Engineer: Which surface of glucose-6-phosphate isomerase does this 89-residue minibinder cover?

The target sequence is MKKEYEKKTVRKLNDMKDRFKNTKGVRGNPLLYTVYINDFRTYETGLTVIEPGTINKEFYMTKGHRHKKPSREIYIPLSGKGKLLLQGAKAKLISMKKGEVYIIPKNQGHRLINTGNKRFEILTIYSKDTGHDYNFKFKKRVFK

The starting binder is SNAKRFVKFLKKLIKSDDAQEVIEEYADEVEKKNGKISIWSVLADAFAIFLFGYLGGDKEALERLKEGYENTDDPEEKEVYKELIDFAE

Computed backbone of the complex, before any changes:
């Protein structure tokens, strides 16, 4: 079984204003990132494309979440420059390298940040039934 | 090699009814190597073409994999492309 359907998630600033430290004075509703998702019944693959830019010097980033069920994910950066924020008891910030395989630990918050001047593109592979906890709060921010 | 282990993982993932178990097994292998391994940027492109192109139903993806095979002189890279092409055919 190859592909059952294709979907995408689009996030603009108005979808996640509360995730940025300061949005005062920002005009418009810029596109922050898109995730292209292929569903393969028991697993999904995602291509996360984060636009370059900042909101009052804070880099564009994914909304960020923790899984509701314990599960690891496979992240592989394909293009651009960015960081992976992982948070269990403490926050850890990892500068990602193109073509390296990163394992997202179970029960940790995770967020991707584009620190470059081009699109940051990450391939993701994960099982479908993990769920997302978007109420999780990150302790660290990344500014230009 | 790390790229061959990833190809083996993908082949197993595609055929498995328990994707979580297959992902956990591969993650264990990666973590035994200090939690990080490299499959190089060229090979990452090959895997993206395979995962999003071929498995996503893109009829041109097999041709793109074959172009990647022809455009590299690295024997290990050629072998990875060859395995993905053979699996796709």
């Amino acid at each position: 079984m190859k592909k059952e359907y294709e979907k995408k998630t689009v996030r603009k600033l108005n979808d996640m204003k509360d995730r940025f430290k300061n949005t005062k004075g920002v005009r418009g509703n810029p596109l922050l990132y898109t995730v292209y998702i292929n569903d393969f019944r028991t697993y999904e693959t995602g291509l996360t494309v984060i636009e370059p830019g900042t909101i009052n010097k804070e880099f564009y980033m994914t909304k960020g979440h923790r899984h509701k069920k314990p599960s690891r994910e496979i992240y592989i950066p394909l293009s651009g420059k960015g960081k992976l924020l992982l948070q269990g008891a403490k926050a850890k910030l990892i500068s990602m390298k193109k073509g390296e395989v990163y394992i997202i630990p179970k029960n940790q918050g995770h967020r991707l940040i584009n620190t470059g001047n081009k699109r940051f593109e990450i391939l993701t592979i994960y099982s479908k039934d993990t769920g997302h906890d978007y109420n999780f709060k990150f302790k660290k921010r990344v500014f230009k | 090699s790390n790229a061959k282990r990833f190809v083996k993982f993908l082949k197993k993932l595609i055929k498995s009814d328990d994707a979580q178990e297959v992902i956990e097994e591969y993650a264990d292998e990666v973590e035994k190597k200090n939690g990080k391994i490299s499959i190089w940027s060229v090979l990452a492109d090959a895997f993206a073409i395979f995962l999003f192109g071929y498995l996503g139903g893109d009829k041109e993806a097999l041709e793109r994999l074959k172009e990647g095979y022809e455009n590299t002189d690295d024997p290990e890279e050629k072998e990875v492309y060859k395995e993905l092409i053979d699996f796709a055919e």

Analyst: It covers largely hydrophobic strands carrying target Ile74, Ile76, Val101, Ile103, Leu123 and Ile125, bordered by loops with positively charged Arg41, Arg72, Lys98 and Lys106. All structures and outcomes here come from prediction, with nothing measured. Each variant is compared with the template, the best design so far, and mutations always refer to the binder.

Engineer: Binder Ala19 rests against target Thr42 and Tyr43. What does p.Ala19Ile do?

Analyst: The modelled interaction gets weaker. Isoleucine also reaches target Ser127, but binder Ile23 loses target Ile74. Branching close to the backbone may nudge the second helix out of place.

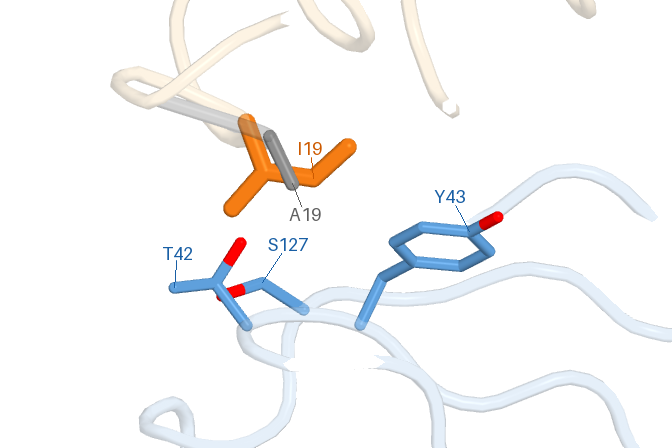
The p.Ala19Ile site beside target Thr42, Tyr43 and Ser127, with the old side chain gray, the new one orange and target residues blue. Throughout, dashed lines are the polar contacts of just the one model drawn; the text goes by what most predictions agree on, which may be fewer bonds.

Engineer: And p.Phe9Ile, in the first helix, where phenylalanine meets target Ile125?

Analyst: That is expected to reduce affinity greatly. Isoleucine makes no lasting target contact, probably because it lacks the ring's reach.

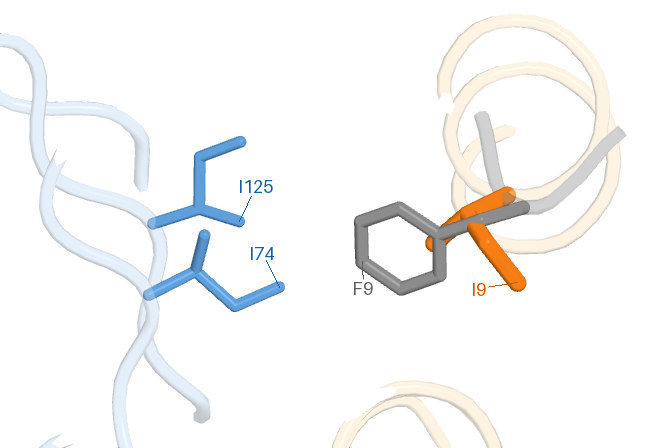
The p.Phe9Ile site with target Ile74 and Ile125.

Engineer: What about p.Ala19Arg, back beside target Thr42 and Tyr43?

Analyst: The calculation disfavors it. Arginine keeps only Tyr43, and binder Ile23 loses target Ser127. A long, positive side chain may sit poorly near target Arg41.

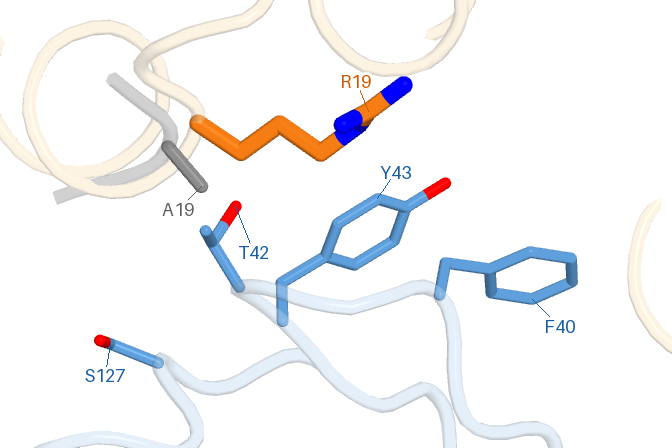
The p.Ala19Arg site with target Phe40, Thr42, Tyr43 and Ser127.

Engineer: Binder Asn34 lies in a loop without steady target contact. How does p.Asn34Gly fare?

Analyst: It is computed to be favorable and becomes the template. Glycine has no steady contact either, but binder Asp45 gains a salt bridge to target Lys98, and binder Ala48 meets target Leu78. Glycine's backbone freedom may let neighboring segments settle.

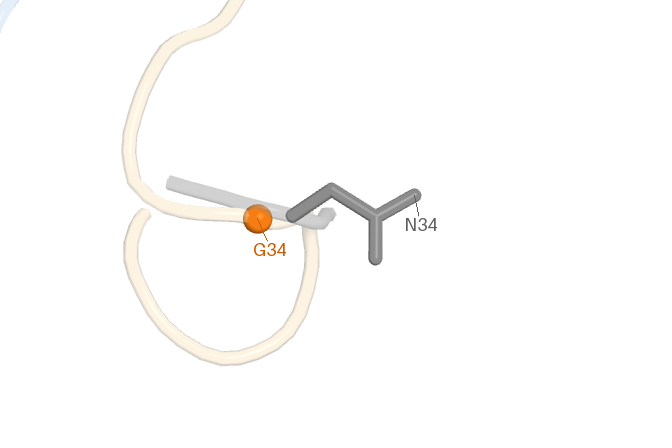
The p.Asn34Gly site, with no target residue near enough to draw.

Engineer: Consider p.Ile14Thr/p.Asp17Asn/p.Ile37Tyr/p.Ser38Asn. Binder Ile37 pairs with target Val101, while Ile14 grazes target Met1 and Tyr43, Asp17 target Thr42, and Ser38 target Gly99 and Glu100.

Analyst: This variant is expected to be a weaker binder. The asparagines hydrogen-bond to target Arg41 and the Lys98 backbone, but the binder shifts and its Lys36 loses a salt bridge to target Glu100. No single mutation can be blamed.

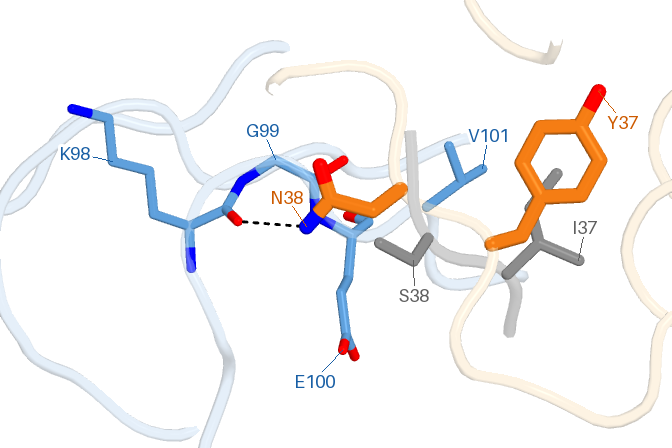
The p.Ile37Tyr/p.Ser38Asn sites with target Lys98, Gly99, Glu100 and Val101.

Engineer: Binder Lys36 makes that bridge and touches target Tyr102, while binder Trp40 shares a backbone hydrogen bond with target Gly99. What happens with p.Lys36Arg/p.Trp40Gly?

Analyst: The modelled interaction gets stronger, and both mutations join the template. Arginine lies against target Glu100 and Tyr102 without the bridge, and glycine keeps the backbone bond. These contacts don't explain the gain.

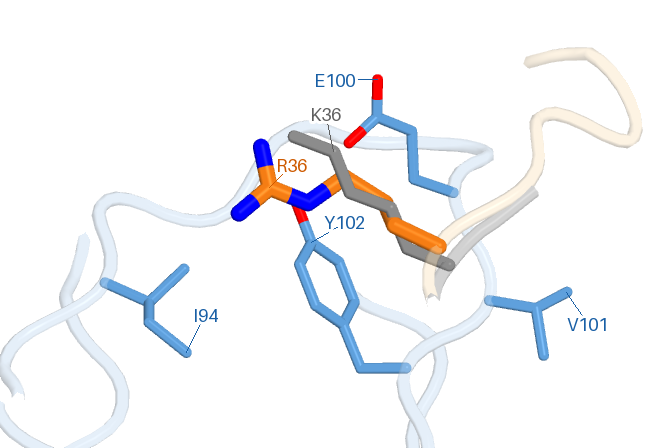
The p.Lys36Arg site with target Ile94, Glu100, Val101 and Tyr102.

Engineer: And p.Lys4Leu, at a first-helix position with no stable target contact?

Analyst: Predicted affinity is essentially unchanged, so the template stays. Leucine finds no partner either.

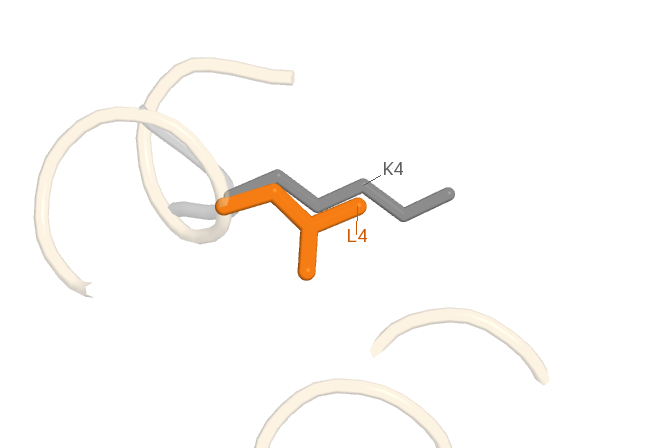
The p.Lys4Leu site, with no target residue within drawing distance.

Engineer: Take p.Ala19Leu/p.Ile37Val/p.Ile39Val/p.Phe87Leu. The alanine touches target Thr42 and Tyr43, the isoleucines between them engage target Ile76, Gly99 and Val101, and the phenylalanine has no steady partner.

Analyst: The set is expected to enhance affinity and becomes the template. Binder Leu19 nestles against target Phe40, Arg41 and Tyr43, binder Leu13 switches to Phe40, and both valines keep their backbone bonds. Leucine, uncharged and branching farther out than isoleucine, may suit this patch, though its contribution isn't isolated.

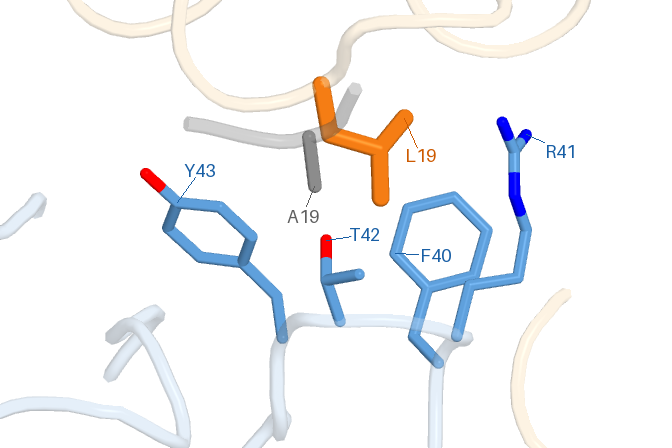
The p.Ala19Leu site with target Phe40, Arg41, Thr42 and Tyr43.

Engineer: What of p.Asp17Arg/p.Glu31Gln? The aspartate brushes target Arg41, and the glutamate touches target Ile103 and forms a salt bridge with Arg72.

Analyst: The pair is computed to be unfavorable. Glutamine loses the bridge, and binder Leu13 and Leu19 leave target Phe40. Both mutations make the binder more positive, which plausibly suits these basic loops poorly.

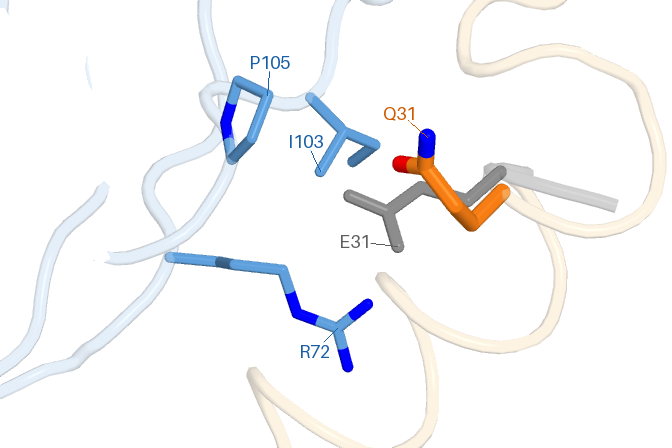
The p.Glu31Gln site with target Arg72, Ile103 and Pro105.

Engineer: Binder Gly40 bonds to the backbone of target Gly99, and binder Asp45 pairs with target Lys98. How does p.Gly40Leu/p.Asp45Ile do?

Analyst: The modelled interaction gets much weaker. Both links vanish, leaving only glancing contacts with target Gly99 and Leu78. Losing the charge pair may matter, but the two effects aren't separated.

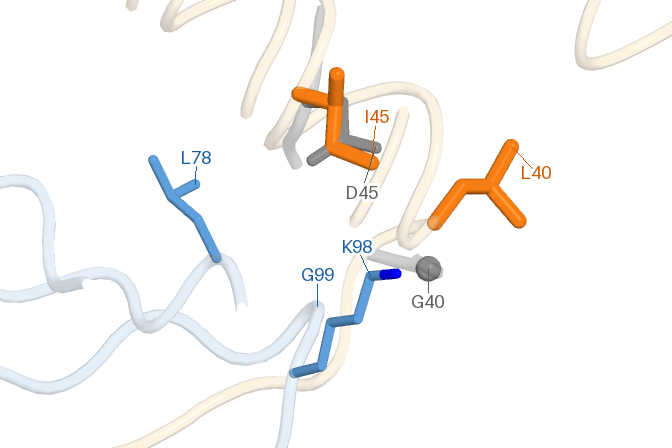
The p.Gly40Leu/p.Asp45Ile sites with target Leu78, Lys98 and Gly99.

Engineer: Next is p.Ser16Asp/p.Gly35Val/p.Ala44Met/p.Phe52Leu. On the target, the serine bonds to Arg41, the glycine to Ile103, and the alanine skims Ile76, Leu78 and Gly99. The phenylalanine sits among target Tyr36, Asn38, Thr45, Gly46, Leu47 and Leu123.

Analyst: The calculation strongly disfavors it. From that pocket, binder Leu52 retains only target Leu47 and Leu123. The aspartate gains a salt bridge and the methionine adds packing, so an underfilled pocket is a plausible, unproven cause.

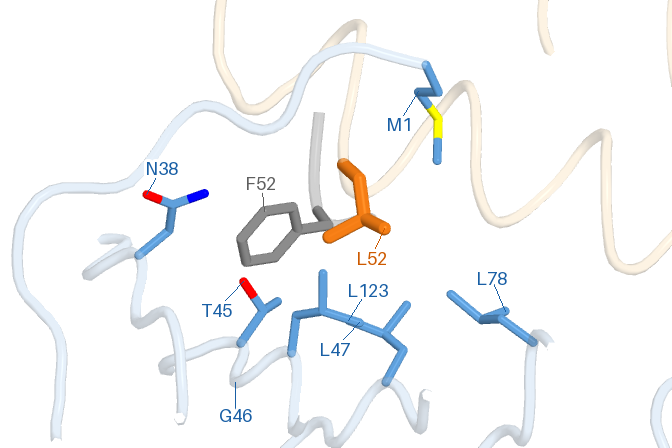
The p.Phe52Leu site with target Asn38, Thr45, Gly46, Leu47 and Leu123.

Engineer: And p.Asp17Trp/p.Gln20Leu/p.Glu31Trp/p.Leu51Tyr? In order, the old residues meet target Arg41 lightly, Tyr43, Arg72 with Ile103, and Leu123 with Ile125.

Analyst: It is expected to be a far weaker binder. Binder Tyr51 hydrogen-bonds to target Thr45 but loses Ile125, binder Trp31 cannot form the salt bridge, and the binder moves. The bulkier rings may force a poorer fit.

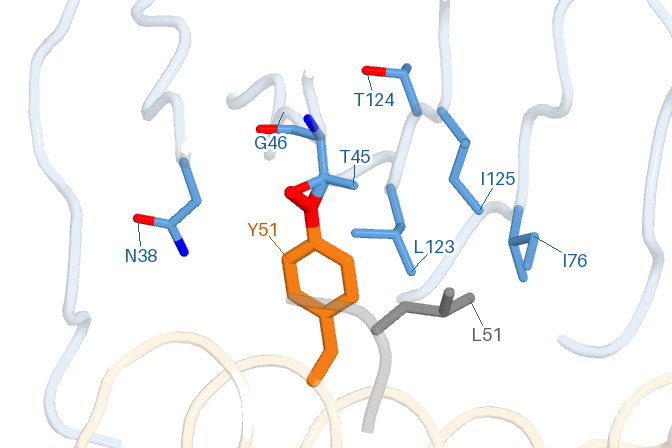
The p.Leu51Tyr site with target Thr45, Leu123 and Ile125.

Engineer: What about p.Leu19Ala/p.Glu24Ile/p.Ala27Val/p.Ala48Asp? The leucine covers the target's Phe40 patch, and the glutamate bridges to target Arg72 and Lys106. The first alanine touches target Arg72 and Ile103, the second Leu78.

Analyst: This is expected to reduce affinity. The Phe40 contact and both bridges disappear, and binder Asp48 puts a charge against nonpolar target Leu78. Lost packing or that misplaced charge could contribute, while the bridges' share is unclear.

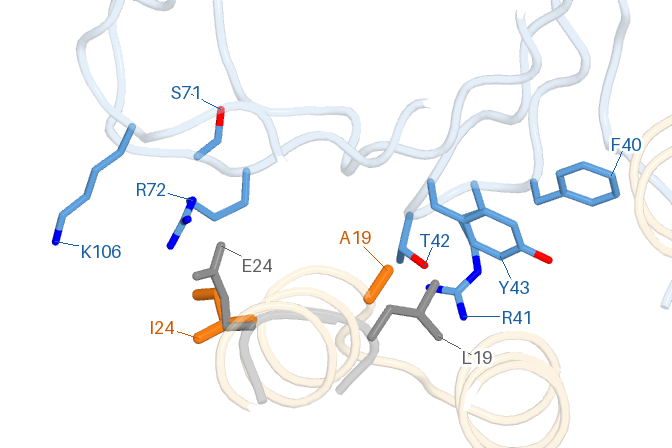
The p.Leu19Ala/p.Glu24Ile sites with target Phe40, Tyr43, Arg72 and Lys106.

Engineer: Binder Val39 touches target Val101 and bonds to the Gly99 backbone. What does p.Val39Thr change?

Analyst: It is computed to be neutral and isn't kept. Threonine trades the Val101 contact for a further hydrogen bond to Gly99, perhaps an even exchange.

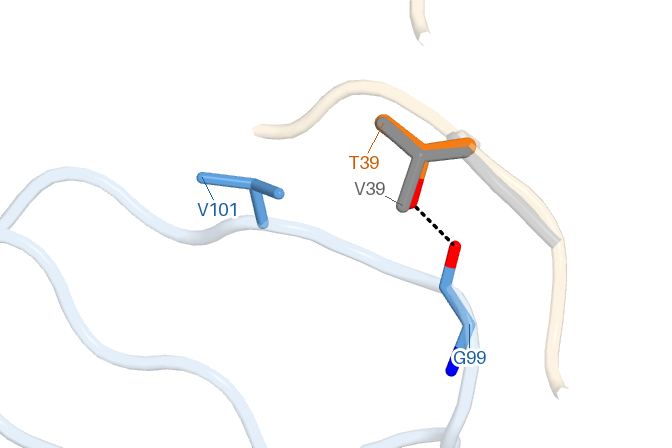
The p.Val39Thr site with target Gly99 and Val101.

Engineer: How about p.Asp17Tyr/p.Gly40His, where the aspartate grazes target Arg41 and the glycine bonds to target Gly99?

Analyst: The modelled interaction holds about level, and the template stays. Tyrosine gains a backbone hydrogen bond with Arg41, while histidine loses the Gly99 bond. That bond seems dispensable, or at least replaceable.

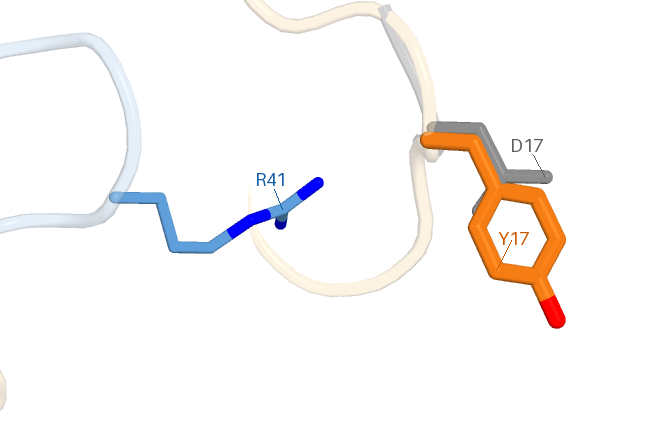
The p.Asp17Tyr site with target Arg41.

Engineer: Consider p.Phe6His/p.Phe9Arg/p.Leu55His/p.Arg64Glu. Binder Phe6 now covers target Ile76 and Val101, Phe9 target Ile74, and Leu55 target Phe40, while binder Arg64 has no regular partner.

Analyst: The set is computed to be highly unfavorable. Binder His55 still meets target Phe40, but neither phenylalanine replacement holds a contact. Polar side chains probably cannot substitute for those rings on nonpolar strands, in line with the loss from p.Phe9Ile alone.

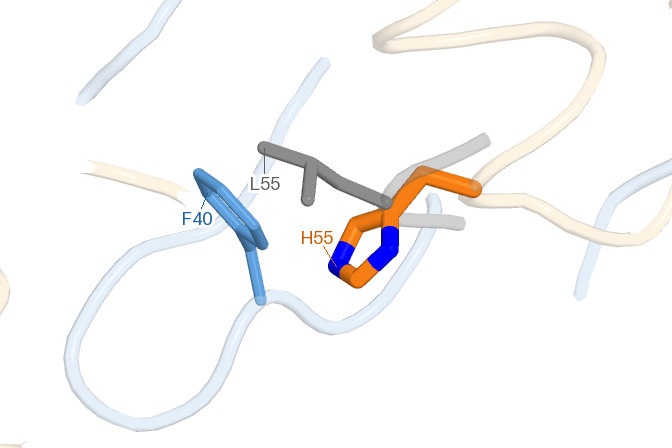
The p.Leu55His site with target Phe40.

Engineer: And p.Ile23Leu/p.Glu24Gln? The isoleucine touches target Tyr43, and the glutamate bridges to target Arg72 and Lys106.

Analyst: Expected affinity is about the same, so neither is kept. Glutamine gives up the bridges, while leucine reaches target Arg72 and Ile74. Either new packing compensates or those bridges contribute little.

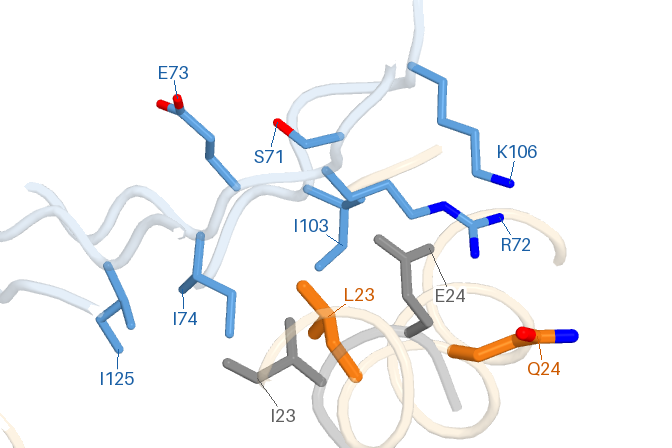
The p.Ile23Leu/p.Glu24Gln sites with target Arg72, Ile74 and Lys106.

Engineer: Which design comes out best overall?

Analyst: The template carrying p.Ala19Leu/p.Asn34Gly/p.Lys36Arg/p.Ile37Val/p.Ile39Val/p.Trp40Gly/p.Phe87Leu, which is expected to be a much stronger binder than the start.

Its sequence is SNAKRFVKFLKKLIKSDDLQEVIEEYADEVEKKGGRVSVGSVLADAFAIFLFGYLGGDKEALERLKEGYENTDDPEEKEVYKELIDLAE

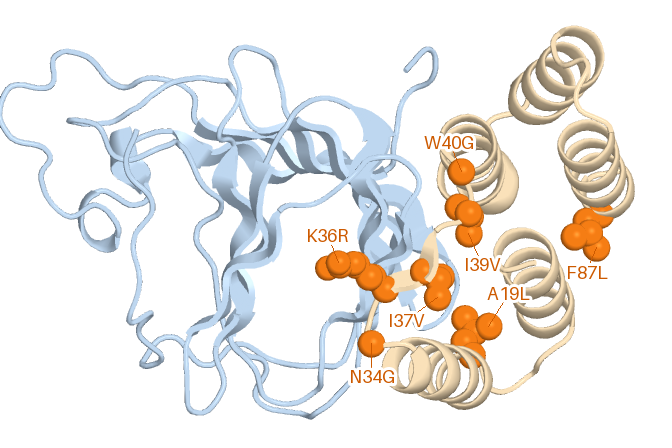
The whole final complex, with the target pale blue, the binder pale orange and side chains that differ from the start as orange spheres.

Engineer: What does this target want from a binder?

Analyst: The predictions favor a hydrophobic center, with phenylalanines at binder positions 6 and 9 over target Ile74, Ile76 and Val101, binder Leu51 on target Leu123 and Ile125, and binder Phe52 filling the pocket around target Leu47. Of these, only Phe9 is tested alone. Near target Phe40, the favored design has leucine at binder position 19, where isoleucine and arginine are disfavored.

They also favor glycine at binder position 34, backbone pairing along target Gly99, Val101 and Ile103, and acidic residues at binder positions 31 and 45 facing target Arg72 and Lys98, though the evidence on charge comes from combined mutations. Binder positions 4 and 39 tolerate some change. The predictions argue against shrinking the contacting rings, putting charges on the nonpolar strands, or crowding binder positions 31 and 51 with aromatics.